Client: The target is cytidine deaminase from Marinococcus, and the binder is a nanobody. Residues are numbered sequentially along each chain as shown.
Target sequence: MAIENELLERAKQAREQAYVPYSKFPVGAVFVGENGEWFEGCNIENSSYGLSNCAERTAVFSALRTGMRSGKMIAVIADTKGPVAPCGACRQVLSEFLPKDARIVLGNLQGDMKVTTMEELLPGAFGPEDL
Starting nanobody, the first template: QVQLVESGGGLVQTGGSLRLSCAASGRTISTYDVGWFRQAPGKEREFVSSILSPGDVTFYANSVKGRFTISRDNAKNTVYLQMNSLKAEDTAVYYCAARKLSIIESKWGLEYDYWGQGTQVTVSS

In silico complex, binder last:
């Protein structure tokens, strides 16, 4: 069994806890922290849509609250025709905490996936070194 | 084409240690994901550990976490599995496998492309 499948299965389980009364579009994620620990996330919506948090950010923030400051990989899953695509805001947040060559695993519920890198997901990302 | 040869297996007492080696030839292994798998008689082959390229990101099956350590030595074109605190249930033929993943769309269940012949590990009390 490839590790990508295990990460996507775990993200699929996390997706079940999403709070999505407005979009009806649950997303799940698993962030693999720098110590190898897995952190789950699901999207948590708000009636003020700008205050909603995506699954990716929820997973990352769960890791960061433990004192962790970087990760190794992330997996994201949703019920989409092809593998799910993170939004631009989530790509920027991920780029702060994942190295450029980090493996990104994107899936759907029909058994499709895309394996890519943080660099490919957000080429030339603005980072702390640009400040 | 990459060829993989496992070595370092043998008979060891419960609580003992072994280091398995997966020596690669034909291509440098540094750009490959390498995994260790094991198969006990009458059981399906199961995942043990992997080291992914790039970044040497490591993963372990729950049954071996804290006891086994995977590592890569690119100068020797070799991946190691250090096995400590061995238990009877660790008895199996151990296989190393390699794959080269990059940006790809596929179905779930990506497989490893290259496999070694296996090395026997036997843990006795």
């Amino acid at each position: 069994m490839a590790i990508e499948n295990e990460l996507l299965e775990r993200a699929k389980q996390a997706r079940e806890q999403a709070y999505v009364p407005y979009s009806k579009f649950p997303v799940g994620a698993v962030f693999v922290g720098e110590n190898g620990e897995w952190f789950e996330g699901c999207n948590i919506e708000n009636s003020s849509y700008g205050l909603s948090n995506c699954a990716e950010r929820t997973a990352v923030f769960s890791a960061l609250r433990t004192g962790m400051r970087s990760g190794k990989m992330i997996a994201v899953i949703a019920d989409t025709k092809g593998p799910v695509a993170p939004c631009g805001a989530c790509r920027q947040v991920l780029s702060e905490f994942l190295p450029k060559d980090a493996r990104i695993v994107l899936g759907n519920l029909q058994g499709d996936m895309k394996v890519t890198t943080m660099e490919e997901l957000l080429p030339g990302a603005f980072g702390p070194e640009d400040l | 084409q990459v060829q993989l040869v496992e070595s370092g297996g043998g008979l060891v007492q419960t609580g003992g240690s072994l280091r398995l080696s997966c020596a690669a030839s034909g291509r440098t292994i540094s750009t490959y994901d390498v995994g260790w798998f094991r198969q006990a008689p009458g059981k399906e082959r199961e995942f043990v550990s992997s080291i992914l390229s790039p970044g040497d990101v490591t993963f372990y099956a729950n049954s071996v976490k804290g006891r086994f350590t995977i590592s890569r030595d690119n100068a020797k074109n070799t991946v190691y599995l250090q096995m400590n605190s061995l238990k009877a249930e660790d008895t199996a033929v151990y296989y190393c496998a390699a794959r080269k993943l990059s940006i790809i769309e596929s179905k779930w269940g990506l497989e490893y492309d290259y496999w070694g012949q296996g090395t026997q590990v036997t843990v006795s009390s």
All structures here are computed models, and every effect on binding is an estimate from them that no experiment has tested. Take P54A first, in CDR2. Does this edit weaken or strengthen the nanobody's association with the target?

Consultant: It is predicted to weaken it. In the template, P54 rests against the target's D101, and A54 still does. The loss is next door: the backbone of the binder's S53 no longer hydrogen-bonds to the target's R103. A likely reason is that proline is rigid and alanine is not, so the loop may hold S53 less firmly. The template stays as it was.

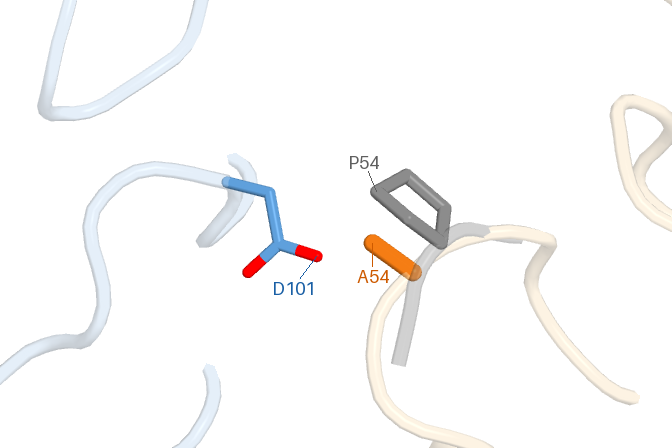
Close-up of P54A, with the old side chain in gray, the new one in orange and the target's D101 in blue. These views use one predicted model apiece and draw its polar contacts as dashes; the text goes by what most predictions agree on, which may be fewer bonds.

Client: Next, a double mutant: D33E in CDR1 with R99S in CDR3. Does the pair confer improved recognition of the target?

Consultant: No, recognition is predicted to be much worse. In the template, D33 forms a salt bridge with the target's R103 while sitting near E4, which carries the same charge. R99 does the reverse, pairing with E4 and sitting near R103. The mutant's model is too uncertain to say what E33 and S99 touch. Serine has no charge to offer E4, which may be part of the problem, but the two edits come together and neither can be blamed alone. The template is unchanged.

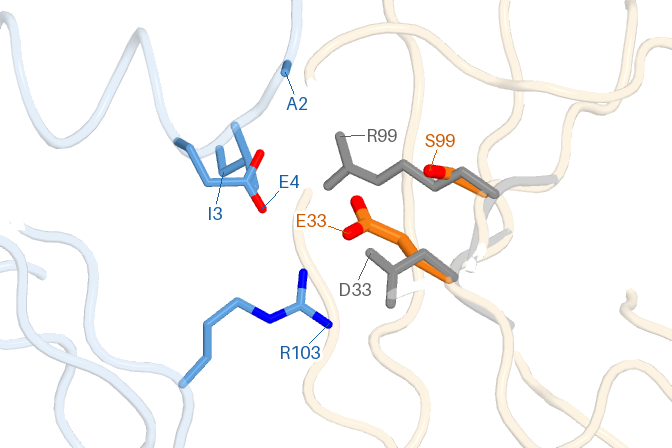
Close-up of D33E and R99S, the variant laid onto the earlier design's pose, with the target's A2, I3, E4 and R103.

Client: Now V57P in CDR2 together with S106T in CDR3. Does this mutant hurt or help binding to the target?

Consultant: It helps, according to the prediction. Residue 57 lies against the target's K72 both as valine and as proline. At 106, the backbone-to-backbone hydrogen bond with the target's M113 is kept, and the threonine side chain now also rests against M113. Threonine's extra methyl group plausibly accounts for that added contact. Which edit matters more is unknown, since they are only modelled together. Both are carried forward, so the template now has P57 and T106.

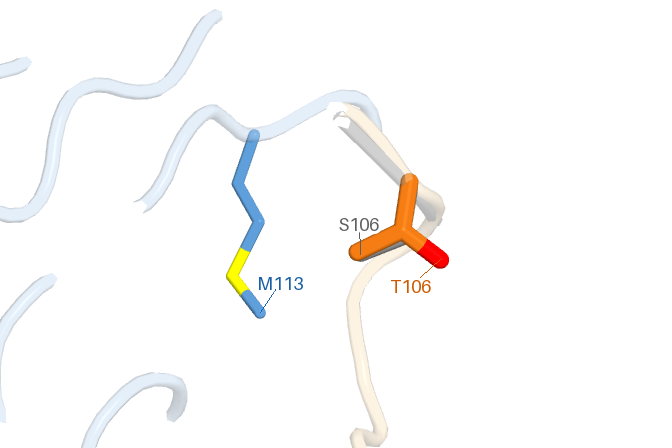
Close-up of S106T, with the target's M113.

Client: On that template, consider I103L with I104T, side by side in CDR3. Is the pair deleterious to binding of the target?

Consultant: Yes, it is predicted to be deleterious. I103 touches the target's T116 and E120, whereas L103 touches T116 and T117. I104 has a backbone-to-backbone hydrogen bond with V115 and also rests its side chain on that residue. T104 keeps the hydrogen bond but loses the side-chain contact, although the binder's L101 now reaches V115. Threonine is more polar than isoleucine, so it probably suits V115 less well. The effect of L103 can't be separated from that. The template stands.

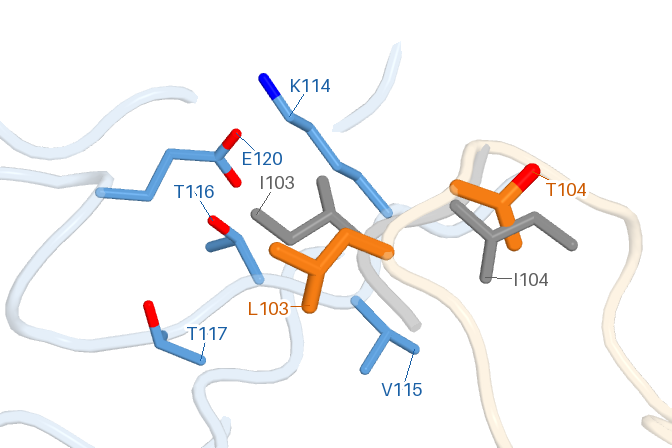
Close-up of I103L and I104T, with the target's K114, V115, T116, T117 and E120.

Client: Then I103K with G109Q, both in CDR3. Does this mutant associate more weakly or more strongly with the target?

Consultant: More weakly, by prediction. K103 gains a salt bridge with the target's E120, but it gives up T116 and comes near K114, another positive charge. At 109, the glycine's backbone hydrogen bond to the target's N5 disappears, and Q109 has only a marginal contact with N5. The binder's L110 picks up a contact with E4. The new salt bridge evidently doesn't pay for the rest, perhaps because of the repulsion from K114. The edits share the blame, and the template is kept.

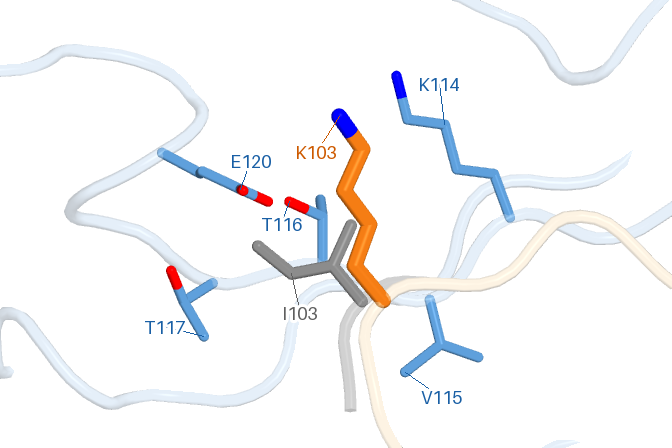
Close-up of I103K, with the target's K114, V115, T116, T117 and E120.

Client: What about I103L with K107M, again in CDR3? Does the pair improve recognition of the target?

Consultant: No, the predictions have recognition far worse. In the template, I103 touches T116 and E120, and K107 forms a salt bridge with the target's D112. The mutant's model is not reliable enough to assign contacts to L103 or M107. Methionine is uncharged and can't replace the salt bridge, which is a reasonable suspicion for the loss, though not an isolated one. The template doesn't change.

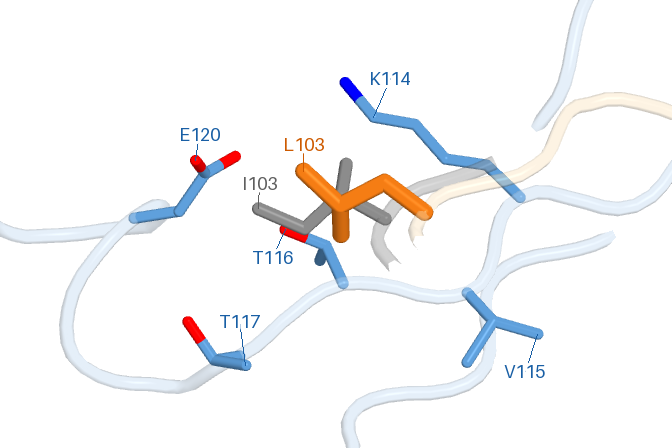
Close-up of I103L, with the target's K114, V115, T116, T117 and E120.

Client: I104V, on its own. Does it hurt or help binding to the target?

Consultant: Neither; predicted binding is about the same. V104 keeps both of I104's interactions with the target's V115, the backbone-to-backbone hydrogen bond and the side-chain contact. Valine is slightly smaller but just as nonpolar, which probably explains why so little changes. With no gain, the template keeps I104.

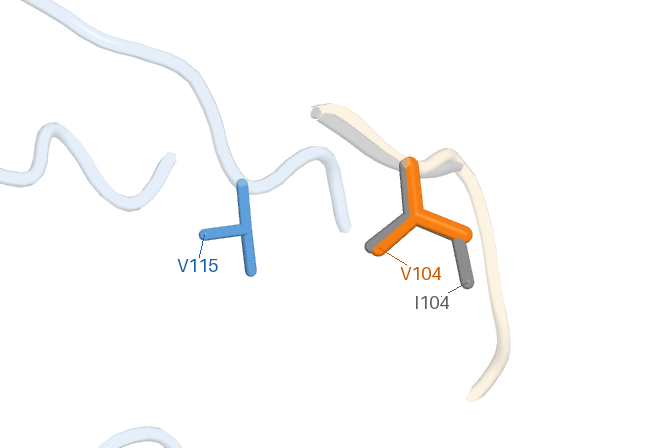
Close-up of I104V, with the target's V115.

Client: D33S, this time without a partner edit. Is it deleterious to binding of the target?

Consultant: Yes, strongly so in the predictions. S33 still hydrogen-bonds to the target's R103, but the salt bridge D33 made there is gone. The effects spread: the binder's R99 loses its salt bridge with E4, and W108 loses contact with N5. L110 gains several interactions with A2, E4 and N5, yet the mutant still ranks far below the template. The likely reason is charge, since a neutral serine can't answer R103 as an aspartate does. D33 stays.

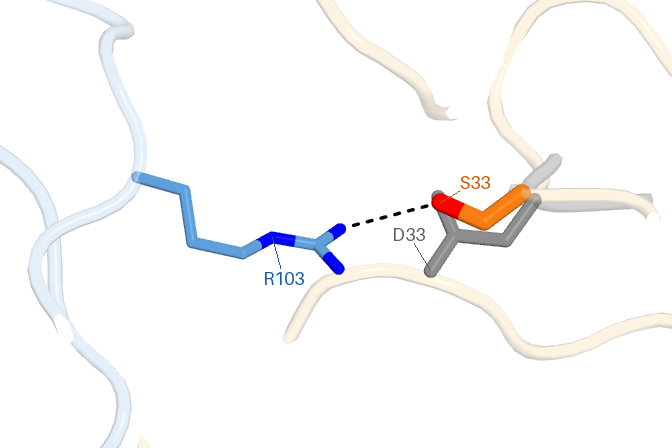
Close-up of D33S, with the target's R103.

Client: Back to CDR2 with P54K. Does the edit weaken or strengthen association with the target?

Consultant: It weakens it, the models suggest. K54 lies against the target's D101 just as P54 does, and although the charges are opposite, no salt bridge appears. As with P54A, the backbone hydrogen bond from S53 to R103 is lost. Two very different side chains give the same loss, which fits the idea that proline's rigidity matters here more than its contact with D101. The template keeps P54.

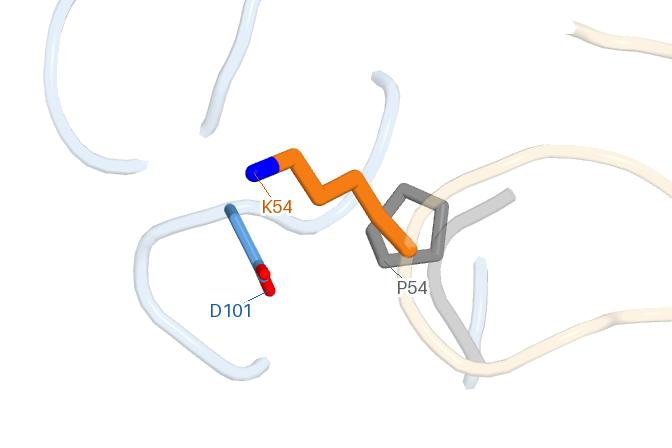
Close-up of P54K, with the target's D101.

Client: Now R99G with L110N in CDR3. Does this double mutant confer improved recognition?

Consultant: No, recognition is predicted to be far worse. R99's salt bridge with the target's E4 vanishes, and G99 has no lasting contact with the target. L110 rests on M113, while N110 only grazes N5. The whole nanobody also shifts in the model, and L52, P54 and P57 lose their contacts with M73, D101 and K72 respectively. Glycine has no side chain to pair with E4, and asparagine is too polar to replace leucine well on M113. Either could contribute; the two aren't separated. The template remains.

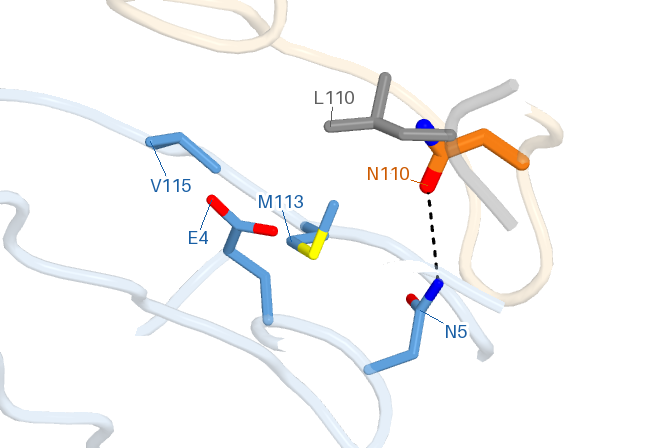
Close-up of L110N, with the target's E4, N5, M113 and V115.

Client: F59L, in CDR2. Does it hurt or help binding to the target?

Consultant: It hurts, by prediction. F59 sits against the target's I3, W38 and M73. L59 still touches I3 but exchanges W38 and M73 for E6. Leucine is nonpolar too, but it is smaller and lacks the aromatic ring, so it probably fills this greasy site less well. F59 is retained.

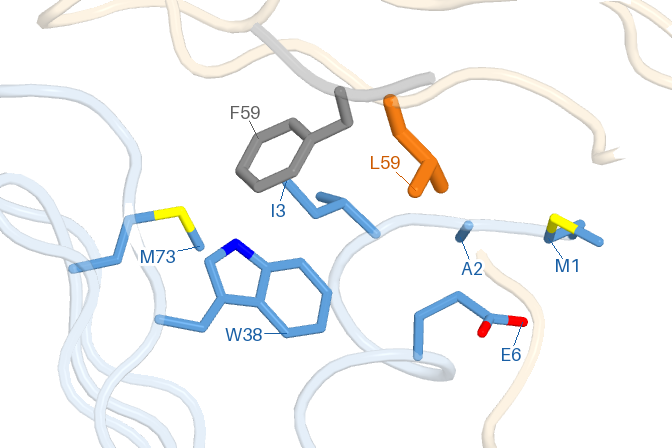
Close-up of F59L, with the target's M1, A2, I3, E6, W38 and M73.

Client: And F59R combined with G109E? Is that mutant deleterious to binding of the target?

Consultant: Yes, and severely, if the prediction holds. The template has F59 against I3, W38 and M73, and G109 giving a backbone hydrogen bond to N5. No trustworthy contacts can be read for R59 or E109. A charged arginine is a poor match for a nonpolar site, which may explain some of the damage, but the share due to E109 is unknown. The template is untouched.

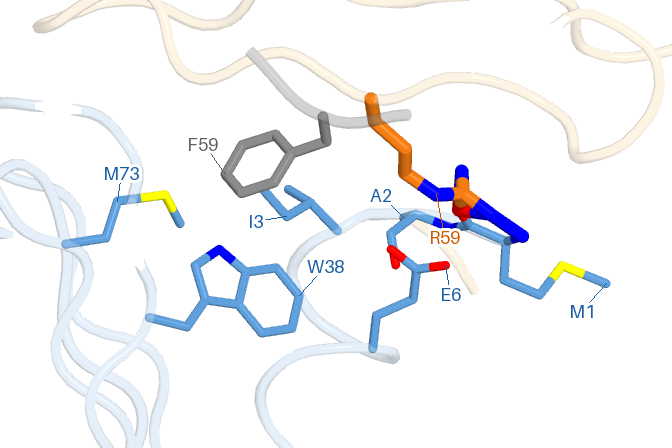
Close-up of F59R, with the target's M1, A2, I3, E6, W38 and M73.

Client: F59Y keeps the ring. Does it weaken or strengthen the association?

Consultant: The prediction is that it weakens it. Y59 remains against the target's I3 and W38 but loses M73. Tyrosine adds a polar hydroxyl to phenylalanine's ring, and that group is probably unwelcome among these nonpolar side chains. The template keeps F59.

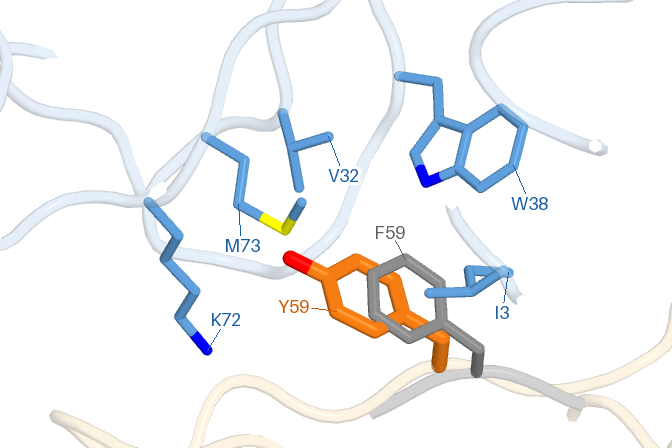
Close-up of F59Y, with the target's I3, V32, W38, K72 and M73.

Client: P57D puts an acid near the target's K72. Does recognition improve?

Consultant: No, it is predicted to become far worse. P57 lies against K72, but D57 has hardly any contact with it and forms no salt bridge. Other contacts are lost too: L52 with M73, G109 with N5, and L110 with M113. Meanwhile the binder's framework residues F37, R45 and F47 gain contacts with the target's first two residues, M1 and A2. The opposite charge seems to earn nothing here, though the contacts don't show why the change spreads so far. P57 stays.

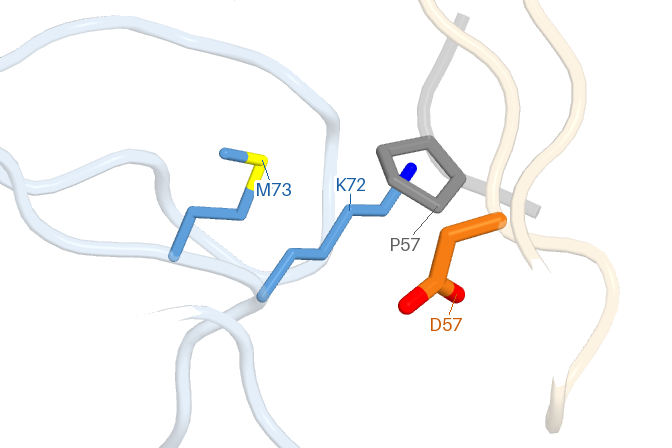
Close-up of P57D, with the target's K72 and M73.

Client: I104D, in CDR3. Does it hurt or help?

Consultant: It hurts, and the predicted loss is large. D104 keeps the backbone-to-backbone hydrogen bond with the target's V115 but not the side-chain contact. L52 also loses M73. New contacts, L101 with V115 and E105 with P83, don't compensate. A charged side chain is a poor partner for nonpolar V115, which is the probable reason. The template keeps I104.

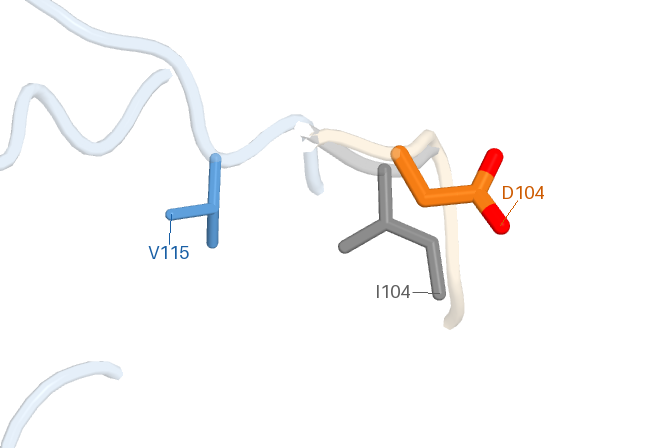
Close-up of I104D, with the target's V115.

Client: D33Q with D56N removes two acids, one in CDR1 and one in CDR2. Is the pair deleterious to binding?

Consultant: Yes, markedly so in the predictions. D33 holds the salt bridge with R103, while D56 has only slight contact with K72. The model leaves the contacts of Q33 and N56 unresolved. Glutamine is neutral and can't keep the salt bridge, so D33Q is the likelier culprit, but this mutant doesn't prove it. Both aspartates stay.

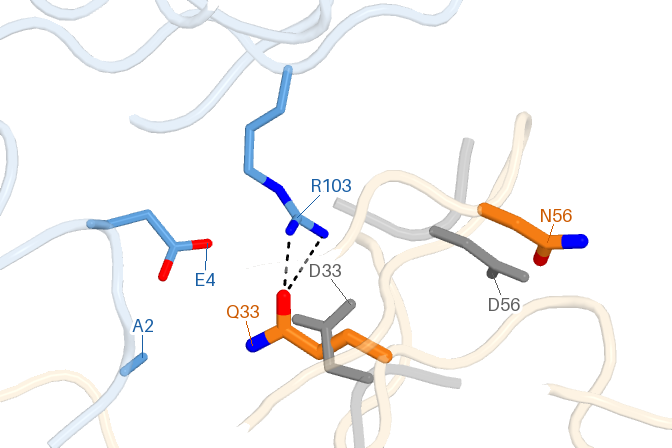
Close-up of D33Q and D56N, with the target's A2, E4 and R103.

Client: D56E keeps the charge and lengthens the side chain. Is the association weaker or stronger?

Consultant: Neither, as far as the prediction can tell. E56 touches the target's K72 as slightly as D56 does. The charge is the same and the contact is minor both ways, so a near-identical result is unsurprising. The template keeps D56.

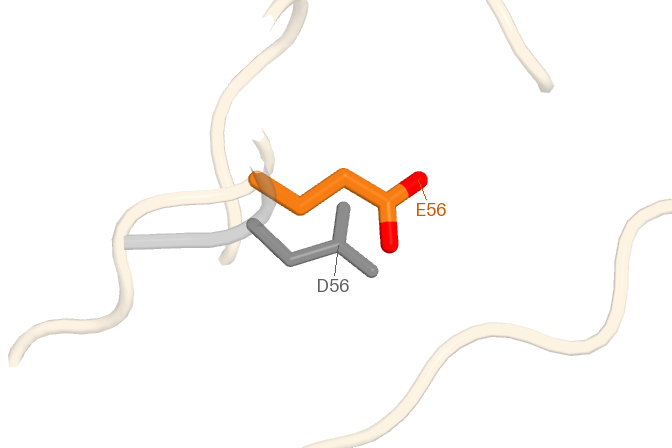
Close-up of D56E, where no target residue is close enough to be drawn.

Client: G55L, in CDR2. Does it confer improved recognition of the target?

Consultant: Yes, recognition is predicted to improve. G55 makes only slight contact with the target's K72. L55 lies against K72, P99, D101 and A102. Glycine has no side chain, so the gain probably comes from leucine's bulk covering surface that was left bare. L55 joins P57 and T106 in the template.

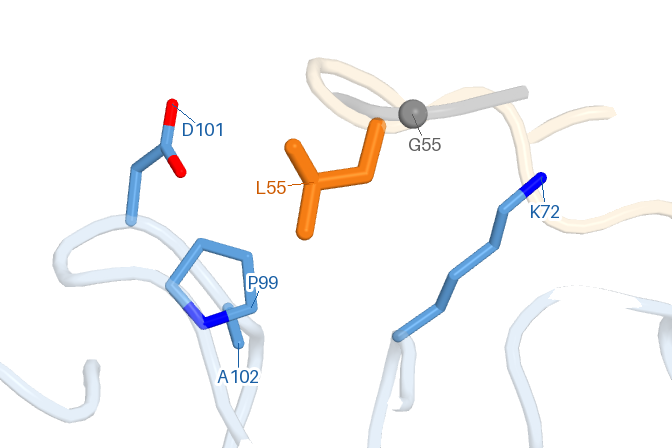
Close-up of G55L, with the target's K72, P99, D101 and A102.

Client: Which design ends up best overall?

Consultant: This last one, the starting nanobody plus G55L, V57P and S106T. It is predicted to bind far better than the start.
Final sequence: QVQLVESGGGLVQTGGSLRLSCAASGRTISTYDVGWFRQAPGKEREFVSSILSPLDPTFYANSVKGRFTISRDNAKNTVYLQMNSLKAEDTAVYYCAARKLSIIETKWGLEYDYWGQGTQVTVSS

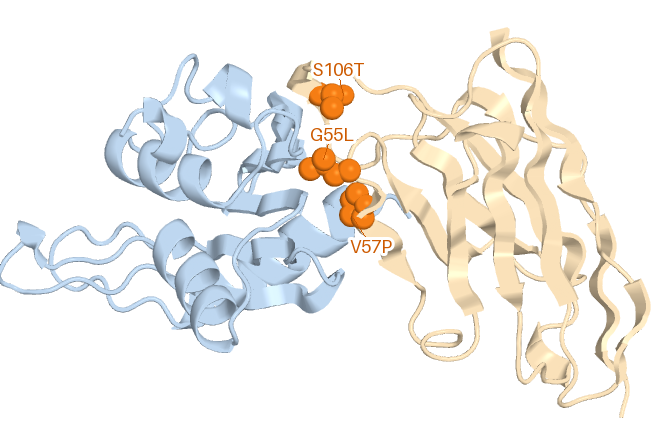
The whole final complex, target in pale blue and binder in pale orange, with the side chains that differ from the start as orange spheres.

Client: What does this target want from a binder?

Consultant: The predictions favor matching its charges first. An aspartate at 33 answers the target's R103; serine alone costs a lot there, and the glutamate and glutamine mutants also do badly, though with partner edits. R99 and K107 appear to serve E4 and D112 in the same way, but they are only tested in pairs.

Next come the nonpolar sites. Position 59 wants phenylalanine against I3, W38 and M73, as leucine and tyrosine both fall short. Position 104 wants isoleucine or valine against V115, and an acid there is harmful. Isoleucine at 103, glycine at 109 and leucine at 110 look worth keeping, with the doubt that every edit to them comes with another.

In CDR2, keep proline at 54, fill position 55 with leucine, and avoid aspartate at 57. Proline at 57 and threonine at 106 are favored as a pair. Position 56 tolerates glutamate and offers little. W108 has the widest set of contacts in CDR3, including N5, L8 and M113, but it is never varied, so its importance is only inferred.

The broader lesson is that a new charge near an opposite one is no guarantee of a gain: K103 does form its salt bridge, K54 and D57 form none, and all three mutants rank below their templates.